User: The target is RPC3, a subunit of DNA-directed RNA polymerase III from grasses: MVSQHGILLAVSIISDHFGPLVSKVCGCLLRHGALSLHEIVRRLGLSPGQVKNSLLVLIQHNCVQAFSTPRGSGGKTVTVYLAIFDNVLHRLRFSKFLSVVRADIPDQKLFLKDYFRMVG
The starting design is a 67-residue minibinder: SDLEDVFIEIIKVAGPEEGMEYREQRMSQYQQIAKGASPKEKEKIMQQFKQIAENYLKMVREAAANQ

This is the structural model for those sequences.
């Protein structure tokens, strides 16, 4: 279970990189688990286009992964989306932090330990 | 299963408390997503979760190696 503080940090990181709309979608998925497009639209009150564009950004940056699950007879599939909390913290914050202070990071192990504490 | 093998390695590197919590989180997510899926689709979803766990194992190993 991702902590409330971890969710707030992840939302902040996403908002800084991709803006408030993408961060709302990511936060929704972090709080509620895997959701379909329709469920995200319903919960946030955003347009389907806004949610689709936000999901595309999140998927392209490995913050969200899509899963297809067959639900009905005839082989119909429903796509659900899962936010991967550890990827949000690691790929965006660690990469951004390294690009800004690359040669001057005093202890990479300590930084990653703090990341793992936020997950726990 | 191949996924459980990855969880075992995560537990070894991250420790039993953090590693078991990670396993519980991922298995809960798998069960939610795979609910009602055929055996073939469950295996596909399982492989996606294996990839997620392997990436996390890489991150944990890098942290341990830099200590």
């Amino acid at each position: 279970m991702v902590s409330q503080h971890g969710i707030l940090l992840a939302v902040s990181i996403i908002s800084d990189h991709f803006g408030p709309l993408v961060s709302k979608v990511c936060g929704c998925l972090l709080r509620h688990g895997a959701l379909s497009l329709h469920e995200i639209v319903r919960r946030l009150g955003l347009s389907p286009g806004q949610v689709k564009n936000s999901l595309l950004v999140l998927i392209q940056h490995n913050c969200v992964q899509a899963f297809s699950t067959p639900r009905g007879s005839g082989g119909k599939t429903v796509t659900v989306y899962l936010a991967i909390f550890d990827n949000v913290l690691h790929r965006l914050r660690f990469s951004k932090f390294l690009s800004v202070v690359r040669a001057d990071i005093p202890d990479q192990k300590l930084f990653l330990k703090d990341y793992f504490r936020m997950v726990g | 299963s191949d996924l459980e093998d990855v969880f075992i390695e995560i537990i070894k590197v991250a420790g039993p408390e953090e590693g078991m919590e990670y396993r519980e989180q991922r298995m809960s997510q798998y069960q939610q997503i795979a609910k009602g899926a055929s055996p073939k689709e469950k295996e596909k979803i399982m492989q996606q979760f294996k990839q997620i766990a392997e990436n996390y194992l890489k991150m944990v190993r890098e942290a341990a190696a830099n200590q």
What does the site look like?

Expert: Nothing here is measured: structures and outcomes alike are computed. Binder helices 2 and 3 lay I33, I45 and F49 against target F67, with I33 and F49 also meeting target L82. Binder Q32 and Q48 hydrogen-bond to the target backbone at A34 and A66. Target D86 forms a salt bridge with binder R26 and contacts binder Y56 and M59.

User: Each step edits the incumbent, the best binder so far. What do E21Y and I52K do?

Expert: The pair ranks far worse, with no reliable pose. E21 in helix 2 only grazes target M1, whereas I52 in helix 3 rests on target Q65 and I84. Putting a charge in that packed position may be costly, but the edits are not separated.

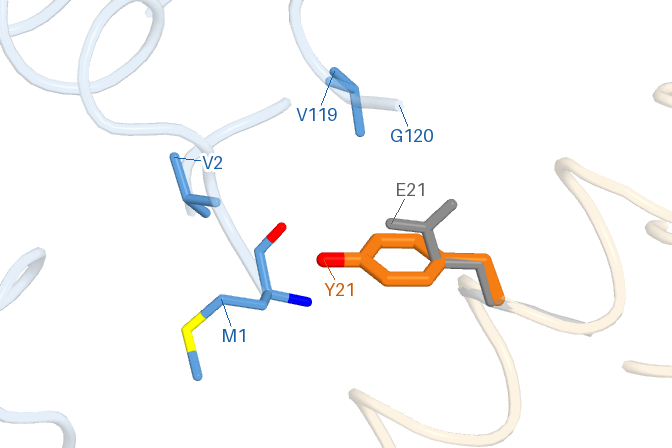
E21Y is laid onto the earlier pose near target M1, V2 and V119, with the old side chain gray, the new one orange and target residues blue. Only one of the repeated predictions is pictured each time, with dashes for its possible hydrogen bonds; the description keeps to bonds found in a majority of the models.

User: What about Y22Q, Q25F and A64L?

Expert: Predicted binding is much weaker. In helix 2, Y22 lightly touches target D86 and Q25 brushes target M1 and V2, while A64 in helix 3 has no lasting contact. The variant cannot be placed confidently, and these sparse contacts do not explain the drop.

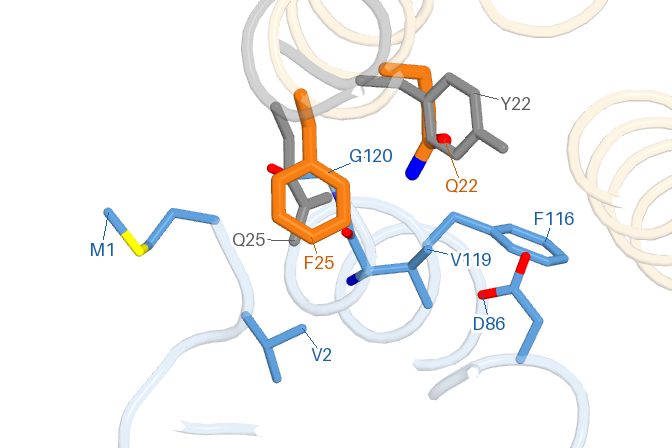
Q25F and Y22Q are shown with target M1, V2, D86 and F116.

User: And N55S with Q67W?

Expert: This step comes out behind in the prediction. In helix 3, the shorter serine loses the hydrogen bond from N55 to target N87. The terminal tryptophan keeps the contact with target K109 and adds L110, so a plausible reading is that extra packing there cannot replace the bond.

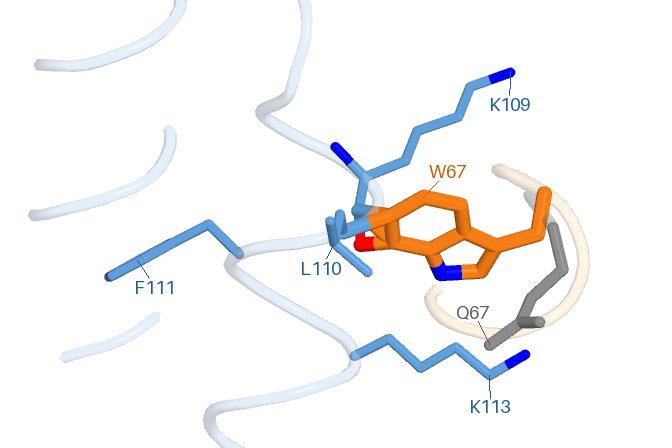
Q67W is shown beside target K109 and L110.

User: How do Q25F, E41Q and A63G fare?

Expert: They rank better and form the new incumbent. F25 packs against target M1 and V2, which glutamine only brushes, and an aromatic ring plausibly suits these nonpolar neighbours. In helix 3, position 41 stays at the fringe near target P70, and G63 gives up target F116. The pose shifts, with binder Q48 gaining a hydrogen bond to target Q65 and binder I33 leaving target V80. No single edit can take the credit.

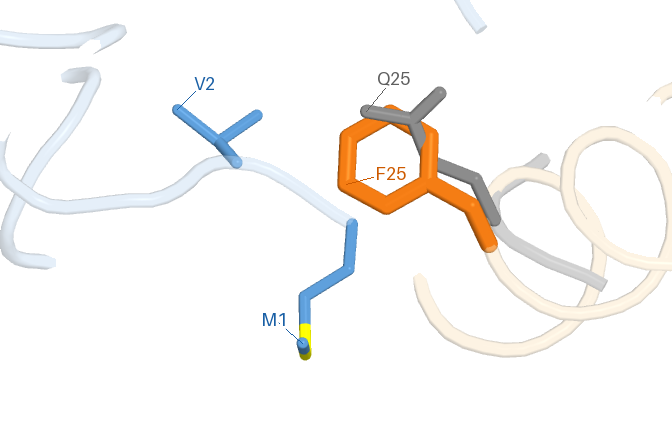
Q25F is shown with target M1 and V2.

User: What happens with R26Q and Y56F?

Expert: The design is predicted to bind far worse and has no dependable pose. Both original residues engage target D86, R26 by a salt bridge from helix 2 and Y56 by packing from helix 3. Losing the positive charge is a likely cause, though the missing tyrosine hydroxyl may also matter.

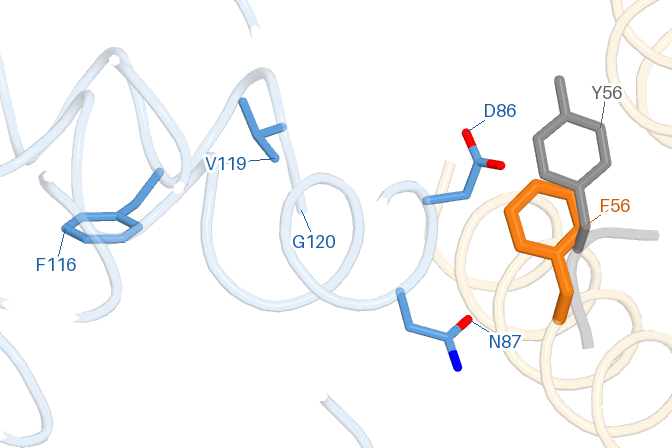
Y56F is shown near target D86, N87 and F116.

User: What about A14L and Q31N?

Expert: They are expected to enhance affinity, and both carry forward. Neither position 14 in helix 1 nor position 31 in helix 2 holds a steady target contact before or after. The pose shifts, but direct contacts leave the gain unexplained.

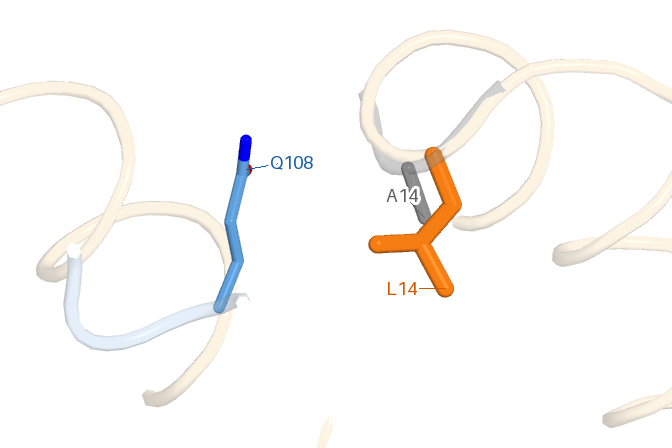
A14L is shown near target Q108, with the old binder laid onto the new pose.

User: And V13L with A37Y?

Expert: That step ranks far worse. L13 in helix 1 begins to graze target K109. In the loop, Y37 keeps alanine's contact with target P70 and adds packing and a hydrogen bond to T69. However, the binder moves, losing its E21 salt bridge to target R117, its I33 backbone hydrogen bond to target T69 and its Q48 bond to target Q65. The added bulk may force that trade.

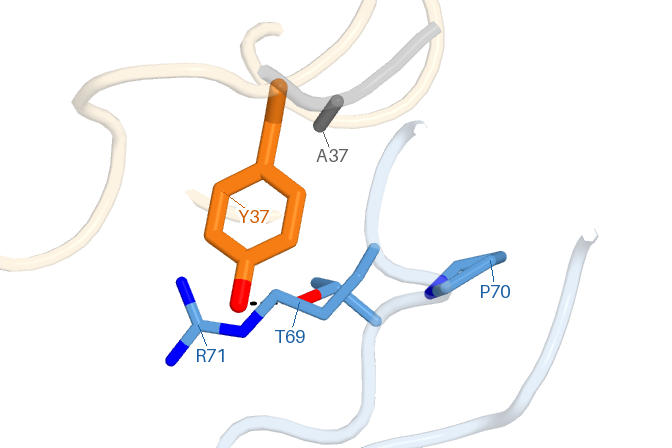
A37Y is shown with target T69, P70 and R71.

User: How about E18L, Q32D and I45L?

Expert: Predicted binding is weaker. In helix 2, position 18 trades a salt bridge with target R117 for packing against L112, K113 and F116, and position 32 trades its bond to the target A34 backbone for a salt bridge with R71. L45 in helix 3 still meets target F67, but binder Q48 loses its bonds to target Q65 and A66. The new contacts apparently fail to repay the polar ones lost.

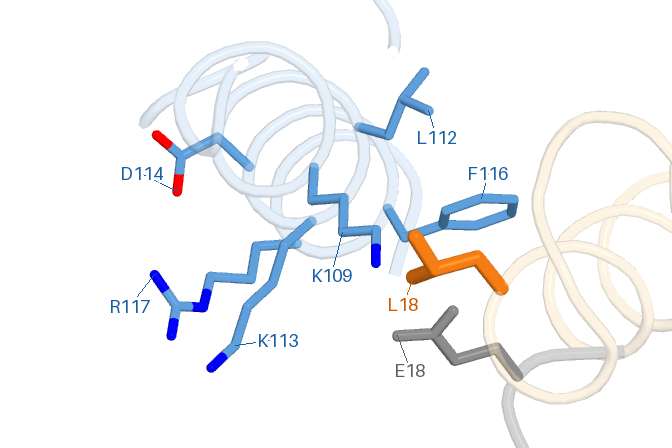
E18L is shown among target L112, K113, F116 and R117.

User: What do I33F, G36V and Q48V do?

Expert: They come out far behind in the prediction, with no trustworthy pose. In the incumbent, I33 of helix 2 nestles among target A34, F67, V80 and L82, where a ring may not fit. Valine at 48 in helix 3 cannot make glutamine's side-chain hydrogen bonds, and at 36, near target P70, it may strain the loop. Any of these could contribute.

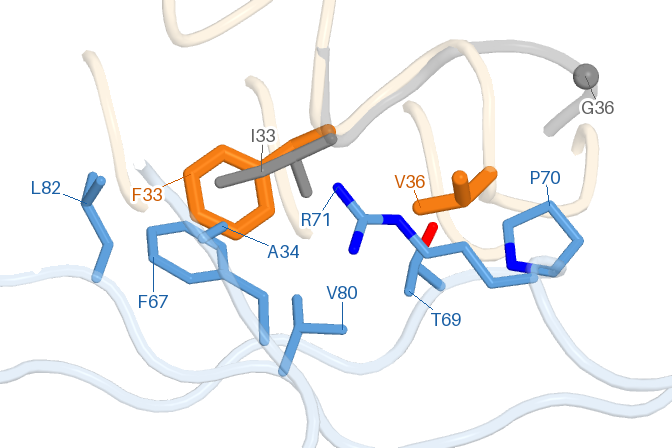
I33F and G36V are laid onto the earlier pose near target A34, F67, P70 and L82.

User: And E18W with G36V?

Expert: This pair is expected to reduce affinity sharply. W18 lies against target L112 and K113 in place of the R117 salt bridge, while V36 skims target P70 just as glycine does. Binder E17 gains a salt bridge to target K113 and binder Q41 packs against P70, but binder Q48 loses its bond to target Q65. The lost polar contacts or a stiffer loop could be responsible.

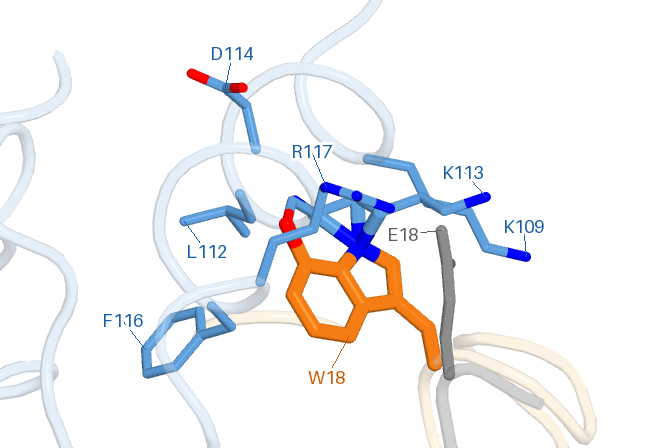
E18W is shown with target L112, K113 and R117.

User: What about Q51G and G63A?

Expert: Predicted binding is stronger, making this the incumbent, with the original alanine back at 63. Both positions lie in helix 3, and neither touches the target consistently before or after. Alanine generally favors a helix more than glycine does, but the step also introduces a glycine, so the cause is unclear.

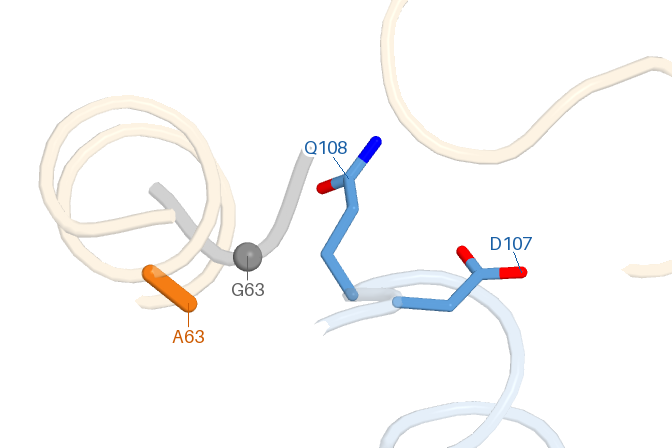
G63A is shown near target D107 and Q108.

User: How do Q32L and A37M fare?

Expert: They rank far worse. L32 in helix 2 lets go of the target, as its side chain cannot hydrogen-bond to the A34 backbone. M37 in the loop reaches target T69 as well as P70, yet binder I33 loses its backbone bond to T69. That bond also disappears in the step containing A37Y, suggesting that large residues here interfere with it.

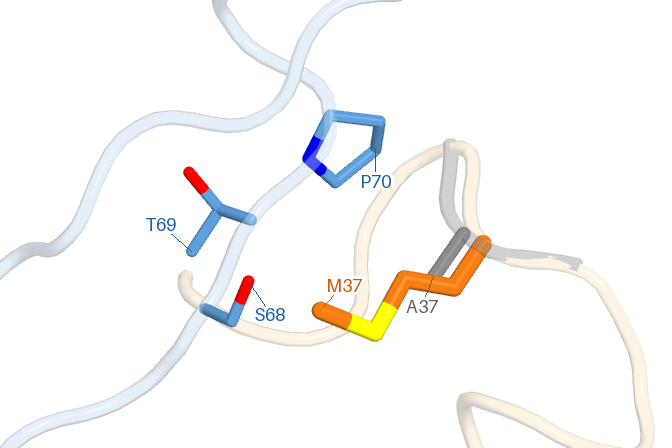
A37M is shown beside target S68, T69 and P70.

User: And E43A with M46A?

Expert: The prediction is essentially unchanged, so the incumbent stays. These helix 3 positions have no lasting target contact in either form, which may be why trimming them is tolerated.

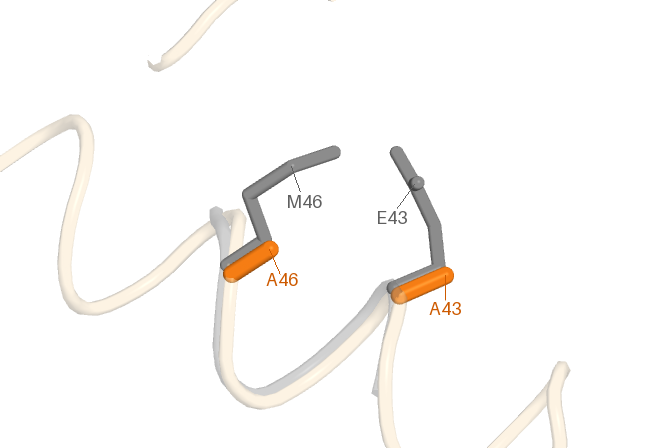
E43A and M46A are shown with no target residue close enough to draw.

User: What happens with G36W and Q67Y?

Expert: They rank about level with the incumbent and are not kept. W36 in the loop reaches target G72 and S73, and the terminal Y67 leans on target R102, where glutamine only brushes Q108. Binder I33 and Q41 also gain contacts, while binder A37 loses target P70. More contact at the edges brings no clear predicted benefit.

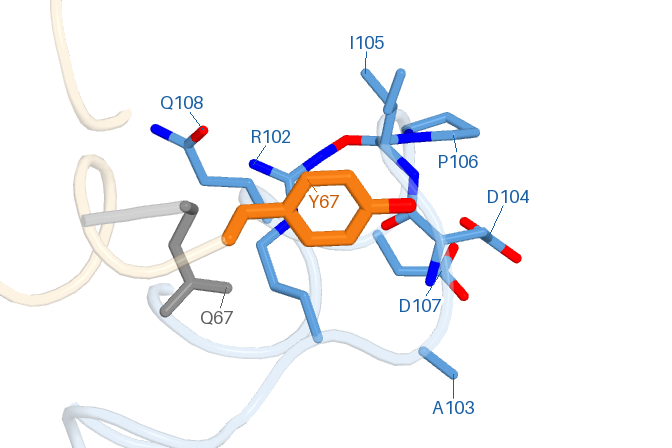
Q67Y is shown with the target stretch from R102 to Q108.

User: What about R26I and I45A?

Expert: The variant is predicted to bind much worse, and its placement is uncertain. Isoleucine cannot replace the R26 salt bridge to target D86, and alanine at 45 offers little surface to target F67. Both steps that remove R26 lack a reliable pose, which points to that charge, though neither changes it alone.

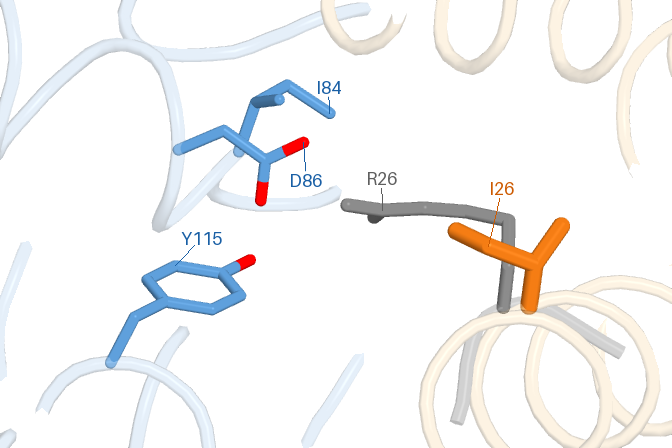
R26I is laid onto the earlier pose near target I84, D86 and Y115.

User: And E18R with F25L?

Expert: These helix 2 edits come out behind in the prediction. In the incumbent, F25 covers target M1, V2 and V119, whereas leucine only grazes M1. E18, now resting on target F116, gives way to an arginine against G120. The pose shifts and binder M59 leaves target D86. The thinner packing at 25 is a plausible cause, as is the charge reversal at 18.

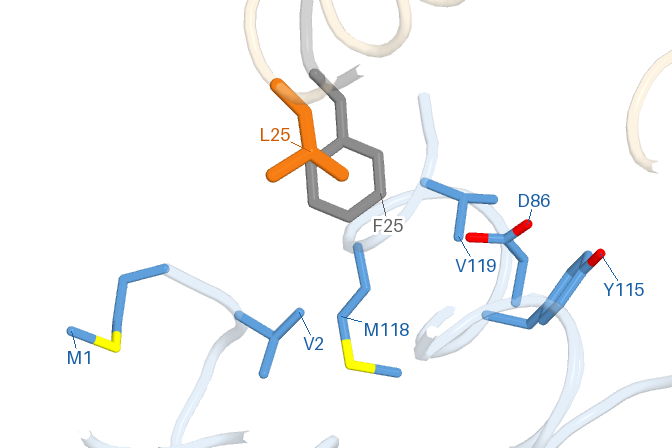
F25L is shown with target M1, V2 and V119.

User: Which design is best overall?

Expert: The incumbent carrying A14L, Q25F, Q31N, E41Q and Q51G ranks far better than the start: SDLEDVFIEIIKVLGPEEGMEYREFRMSQYNQIAKGASPKQKEKIMQQFKGIAENYLKMVREAAANQ

Its interface is confidently predicted. In that model, binder L14 packs against target L112 and F116, binder V60 also meets L112, and binder Y22 hydrogen-bonds to target D86.

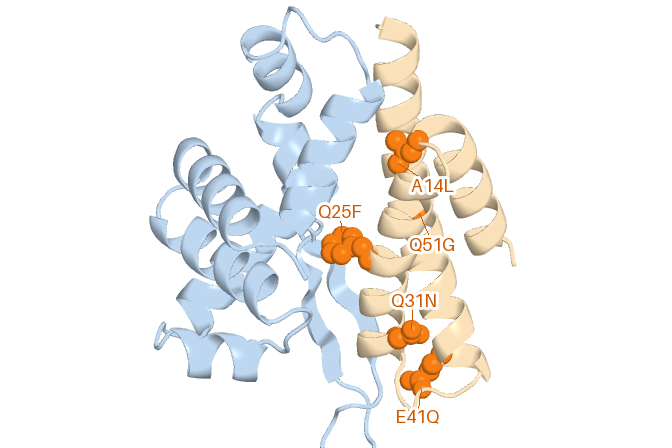
The whole final complex is shown with the target pale blue, the binder pale orange and side chains that differ from the start as orange spheres.

User: What does this target want from a binder?

Expert: The predictions favor nonpolar side chains at binder I33, I45, F49 and I52 over the target surface around F67, L82 and I84, and an aromatic residue at 25 against target M1, V2 and V119. Around target D86, they favor a positive charge at binder 26, accompanied by Y22, Y56 and M59. They also favor amides at binder Q32, Q48 and N55, which hydrogen-bond respectively to target A34, to Q65 and A66, and to N87.

Because the edits come in groups, the cautions are inferences. On the binder, the predictions argue against bulk at 37, a ring at 33, a charge at 52, valine at 36 and replacing E18. More broadly, they favor keeping the existing hydrogen bonds and salt bridges over trading them for extra packing at the rim.